Side-chain changes in a minibinder against a Sesamum dynein light chain

The target, a dynein light chain from Sesamum, had the sequence: MSDYASITSAAQSRGKQVDVKLVEMKRDMMDDAINIAVDALSMFSVHQDVAEYMKKMFDKKHGAPWHCIVGHYFGSYVSHEKDSFIYFHVDNTAVLLYKSGVIVRG

The starting design, a minibinder of 73 residues, had the sequence: QPRKLTEEELKEVLREYARENPEKFEGVRPLNISRSSEGNLYFLFVPKDQPDIGPSDNPAVVVYADGTVELLR

This is the structural model for those sequences.
């Protein structure tokens, strides 16, 4: 059994089905992403509010800058830092969360 | 530093991999693409003719910067 099976089981006990589609992220961050998303989706009905909540929580907890997109169906093409990317579904809602900070060095 | 394949070269590697494995990739298309700072390229596929709104067993693939392909699901 994979380590993420327990976090998806916890979400299922709250009546949510979680499916991690792509991930390059350590376990503690992955657990945070899923738990925070389940919380945000229960608190906010507007996807933009969910995305903002997730981005701000990750900036504070794991260091800026994070980006989050929330919707039902969307294409995406992004670049991200090592160990800082997850794309997952909570029921029918897709959540894309990643860290990307382009720094121009002179 | 070892030479990394360009983003376009990585996409071509994936196209050749998909051509060699048609039963895994027939009827699907990339919907979500991401590139890591290490130069790896991640793809999530969806059915061409049906929006993926829920849980699914769609293919997910990483093409590493050196051109190695790994099927993630």

The site centred on the target strand running from S76 to H80. The binder's first strand paired with it through the backbones of L31, I33 and R35, and S37 continued the pairing. The binder's first helix met target Y77, while its second strand faced target K21, L22 and E24. The target loops carrying Y73 and K82 flanked the site. All structures and outcomes described here were computed, and no binding was measured in the laboratory. Each variant was compared with its parent, the best design up to that point.

K11W, in the first helix, was predicted to strengthen binding. The lysine had only hydrogen-bonded to target Y77, whereas the tryptophan both bonded to it and lay against its ring. The added aromatic contact probably explained the gain, and the change was carried forward.

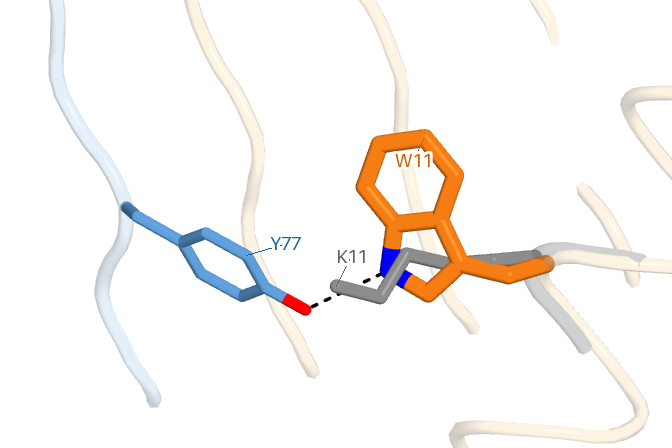
K11W beside target Y77, with the old side chain in gray, the new one in orange and target residues in blue. Only one of the repeated predictions is pictured each time, with dashes for its possible hydrogen bonds; the description keeps to bonds found in a majority of the models.

Y42R/P51E was expected to be a much weaker binder. In the second strand, arginine replaced the tyrosine's hydrogen bond to target E24 with a salt bridge, but the glutamate in the loop lost the proline's contact with target Y73. The binder also shifted, taking W11 away from target Y77, which may have outweighed the new charge pair. The parent was retained.

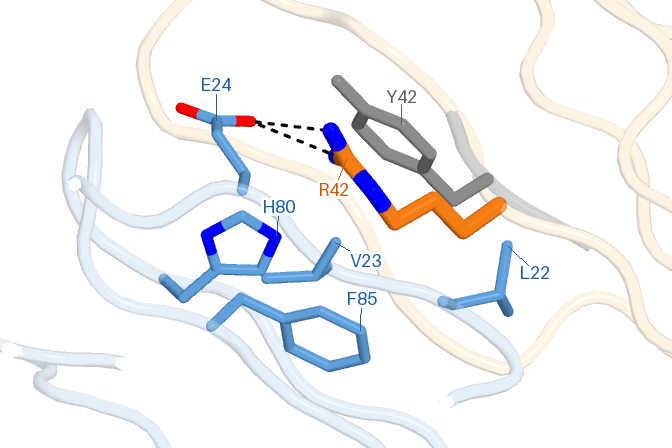
Y42R with target L22, E24, H80 and F85.

S34A/I53M scored above the parent and replaced it. Serine 34, in the pairing strand, had touched target V78 and F85 and hydrogen-bonded to H80; alanine kept only the F85 contact. In the loop, isoleucine 53 had grazed target N92, and methionine found no consistent partner in this model. A small nonpolar group may have suited the surface by F85, but the contacts did not explain the gain or show which change produced it.

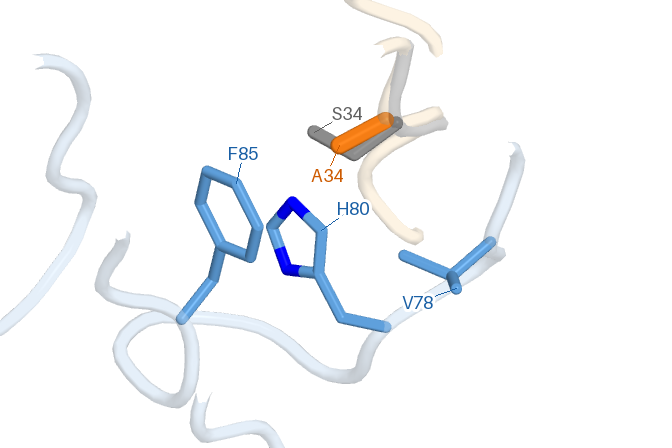
S34A with target V78, H80 and F85.

R35T was predicted to destabilize the complex severely. Threonine preserved the arginine's backbone bonds to target V78 and H80, and added a contact with Y77 and a hydrogen bond to S79. However, the binder moved, and E7 and W11 lost their hydrogen bonds to target Y77. A branched side chain next to that ring may have disturbed the helix's approach.

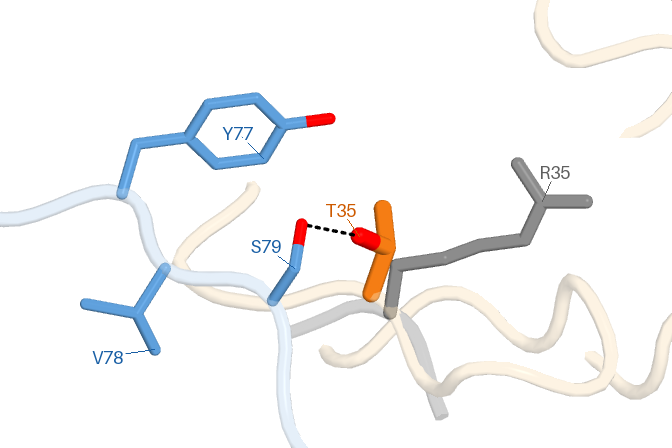
R35T with target Y77, V78 and S79.

Y42R/P51E, now made on the parent containing A34 and M53, was predicted to stabilize the complex and was adopted. R42 again formed a salt bridge with target E24, giving up the tyrosine's contact with L22, and this time the binder stayed in place. E51 only brushed target Y73, but binder R29 and the backbone of Q50 gained hydrogen bonds to it. The effect of this pair evidently depended on the surrounding sequence.

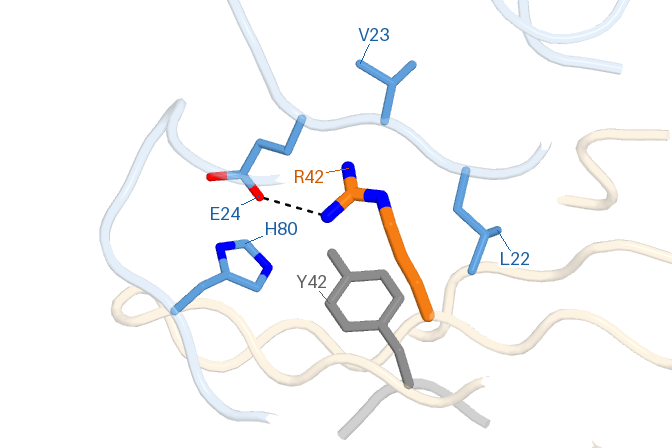
Y42R with target L22, V23, E24 and H80.

For N32E/L72F, the predicted effect was strongly negative. N32, in the pairing strand, had hydrogen-bonded to target S76 and the F74 backbone while resting on Y87. Glutamate, which lacks the amide's hydrogen-bond donor, contacted target Y77 instead, and the binder shifted at the expense of the helix's bonds to that residue. In the fourth strand, F72 reached target M1, K21 and L22, where leucine had barely met L22, yet this did not rescue the variant.

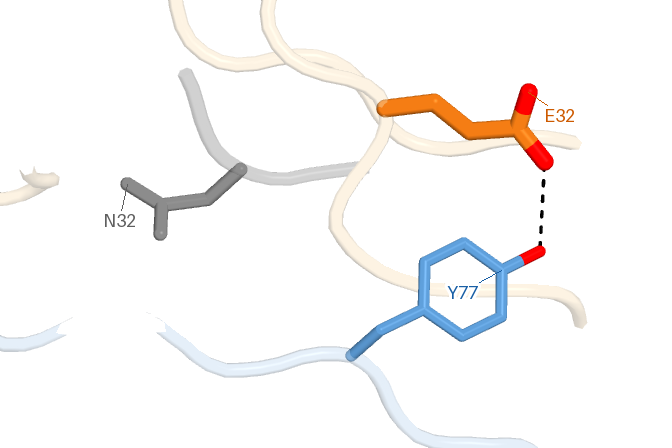
N32E by target Y77, with the old binder superimposed on the new pose.

E38R scored far below the parent. This loop glutamate had formed a salt bridge with target K82, despite lying near the like-charged E24. Arginine put a positive charge beside the lysine, and repulsion plausibly contributed to the accompanying shift, in which W11 left target Y77.

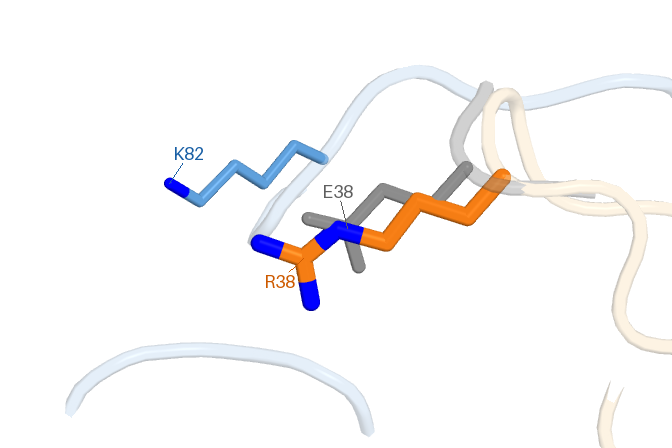
E38R beside target K82.

A34V/M53F was predicted to weaken binding. Valine added target H80 to the alanine's contact with F85. Phenylalanine added target Y73 to the contact with H89 that M53 made in this parent. Meanwhile, binder E38 lost its salt bridge to target K82. The extra bulk brought no net benefit, although neither change could be blamed individually.

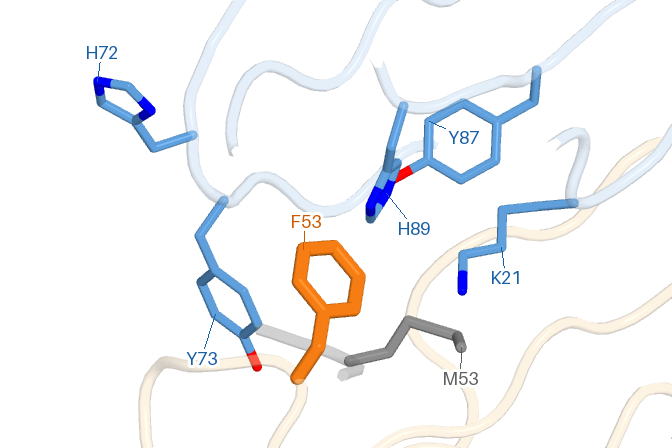
M53F with target K21, Y73, Y87 and H89.

L31F/E38A left predicted binding about the same, and the parent was kept. Like leucine, F31 covered target Y73, F74 and G75 and paired with S76. A38 still touched target K82, having shed both the salt bridge and the unfavorable proximity of its charge to E24. The salt bridge thus appeared dispensable, at least alongside F31.

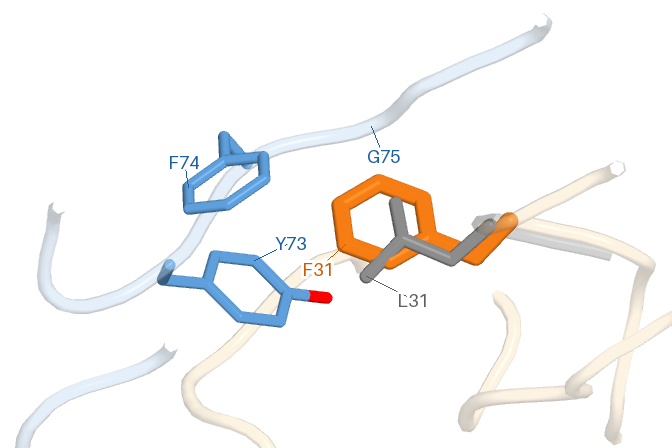
L31F with target Y73, F74 and G75.

M53Q scored level with the parent and was not adopted. The loop side chain exchanged its contact with target H89 for one with Y73, which suggested that the H89 contact was replaceable.

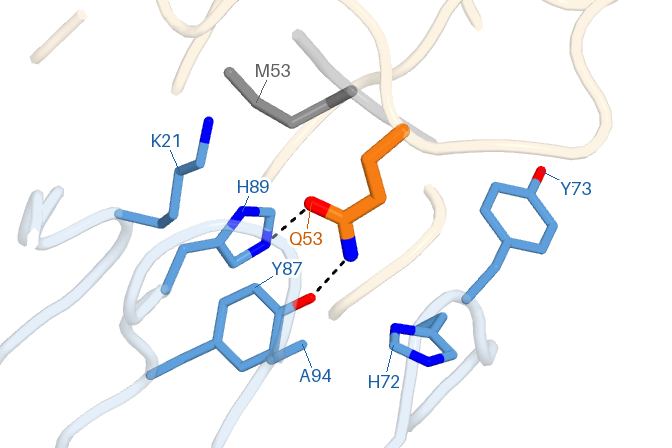
M53Q with target K21, Y73, Y87 and H89.

I33V/S36H was predicted to weaken binding drastically. In the parent's pairing strand, I33 had bonded to the backbones of target S76 and V78 and leaned on Y77, while S36 had only skimmed target E24 and H80. The variant could not be placed reliably on the target, so no new contacts were available to explain the result.

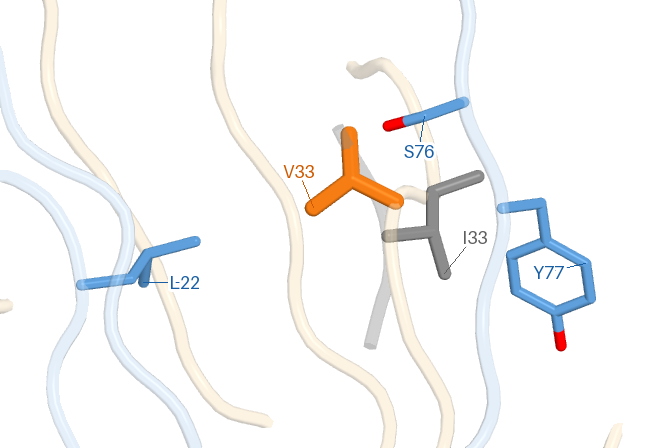
I33V with target L22, S76 and Y77.

N32S/R35S was expected to be a far weaker binder. The shorter S32 lost the asparagine's hydrogen bonds and its contact with target Y87. S35 kept the backbone pairing and bonded to target S79, but the binder shifted and W11 again left target Y77. Both replacements of N32 had thus scored poorly, though each came with another change.

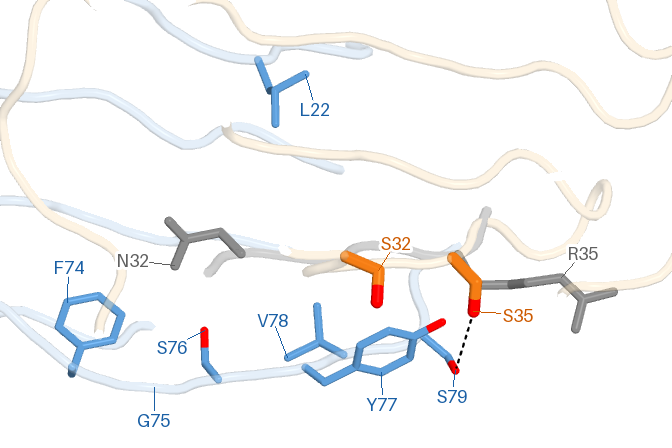
N32S/R35S with target F74 through S79.

L41A/M53F had a large negative predicted effect. L41, in the second strand, had lightly touched target Y77, and alanine made no lasting contact. In a displaced pose, F53 left target H89, paired with the F74 backbone and lay across F74, G75, S76 and Y87, while W11 lost Y77. As F53 had caused no such displacement alongside V34, the leucine may have helped support the binder's original arrangement.

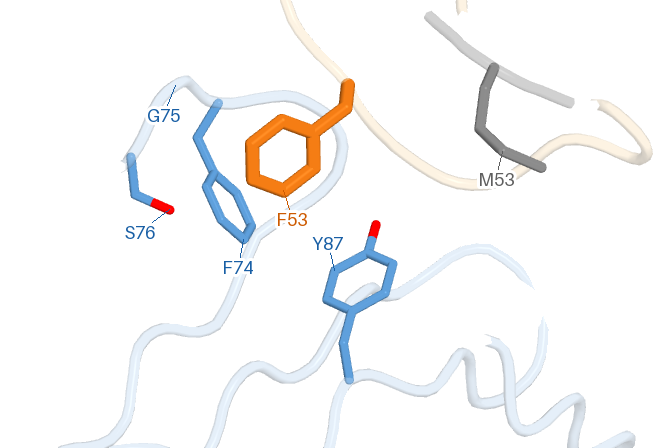
M53F with target F74, G75, S76 and Y87, with the old binder superimposed on the new pose.

I33V alone had a neutral predicted effect and was not carried forward. Valine, also branched and well suited to strands, retained the pairing with target S76 and V78 and the contact with Y77. The poor result for I33V/S36H therefore pointed to the bulkier histidine, alone or in combination with the valine.

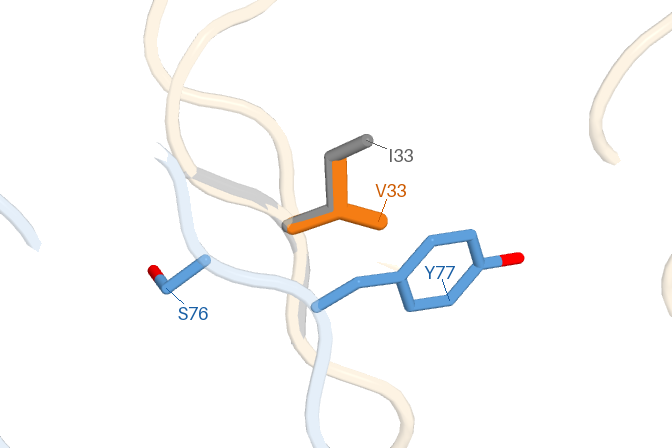
I33V with target S76 and Y77.

A34V/R73H was predicted to destabilize the complex markedly. Binder R73, at the end of the fourth strand, had formed a salt bridge with target D19 and a hydrogen bond to the V20 backbone; the shorter, largely uncharged histidine kept neither. V34 still touched target F85, but binder E38 lost K82, as in the earlier V34 variant. Both changes may have contributed.

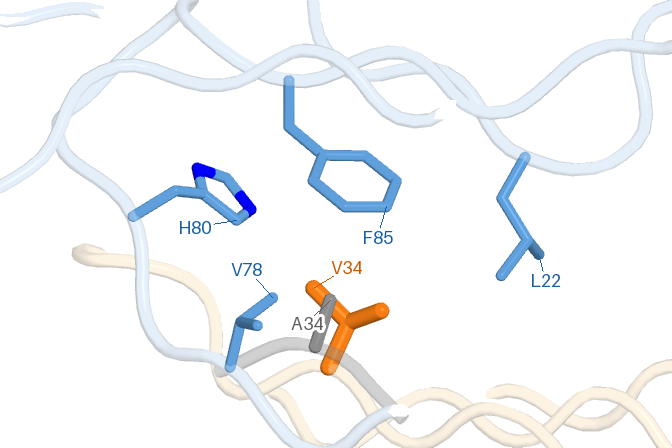
A34V with target L22, V78, H80 and F85.

With E38P, predicted binding weakened sharply. Proline lost the glutamate's contacts with target K82, and the binder shifted, breaking the helix's hydrogen bonds to target Y77. Since alanine had been tolerated here, the likelier cause was proline's constraint on the backbone just beyond the pairing strand.

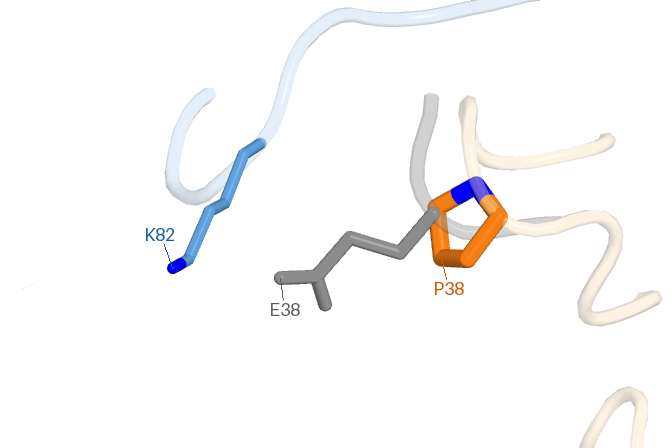
E38P near target K82.

R35E/L44F scored about the same as the parent, which was retained. E35 preserved the backbone pairing and added packing and a hydrogen bond with target S79, while F44, in the second strand, met the same target K21, L22 and Y87 as leucine. Arginine was therefore not essential at position 35. Its long, flexible shape, shared by glutamate but not threonine or serine, may have mattered more than its charge.

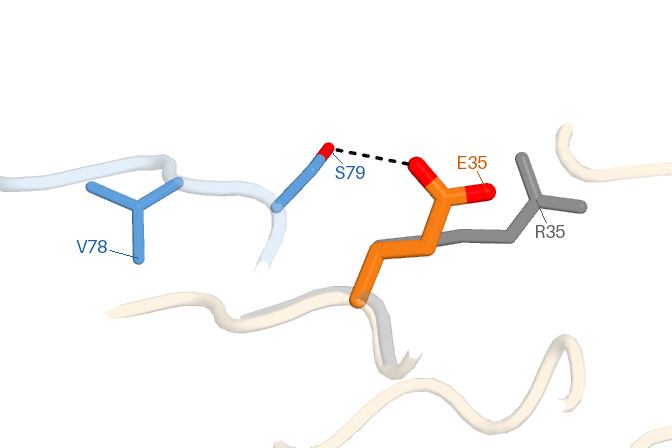
R35E with target V78 and S79.

L31Y/I33Q was expected to be a weaker binder. Q33 retained the isoleucine's contacts, but Y31, while still touching target F74 and G75, lost Y73 and the backbone bond to S76. Binder R29 and Q50 also lost their hydrogen bonds to target Y73. Given the tolerance of phenylalanine, the added hydroxyl may have been responsible, although Q33 could not be excluded.

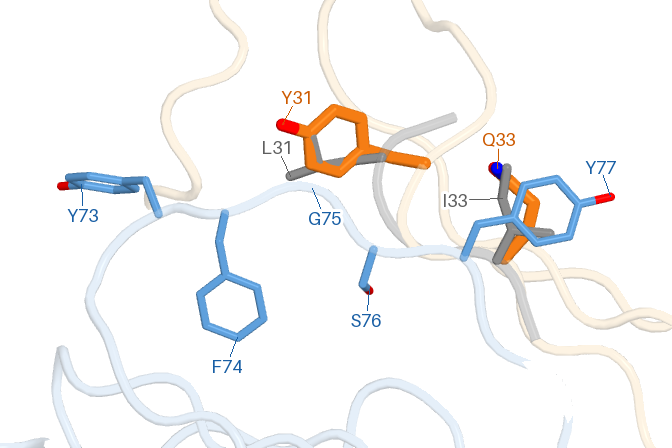
L31Y/I33Q with target Y73 through Y77.

The best design carried K11W/S34A/Y42R/P51E/I53M. It was expected to be a much stronger binder than the starting design, and its interface was modelled with confidence. Its sequence was: QPRKLTEEELWEVLREYARENPEKFEGVRPLNIARSSEGNLRFLFVPKDQEDMGPSDNPAVVVYADGTVELLR

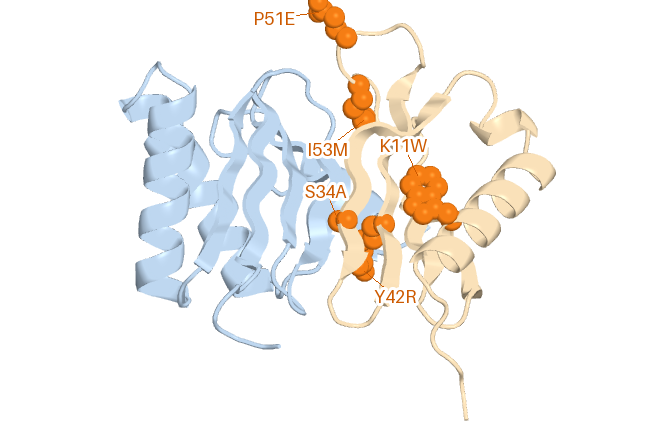
The final complex, with the target in pale blue, the binder in pale orange and the changed side chains as orange spheres.

Overall, the predictions favored a binder that paired with target S76, V78 and H80 through positions 31, 33, 35 and 37, while holding target Y77 with E7 and an aromatic W11. Along the strand, they favored leucine or phenylalanine at 31, asparagine at 32, isoleucine or valine at 33, small residues at 34 and 36, and a long side chain at 35. Around it, the best design placed a hydrophobic residue at 44 and arginines at 42 and 73, opposite target E24 and D19, although R42 with E51 helped only after S34A/I53M. The predictions argued against threonine at 35 and against arginine or proline at 38, and, from paired changes only, against shortening L41 or R73. Above all, they disfavored variants that pulled the helix away from target Y77, whatever new contacts those variants made.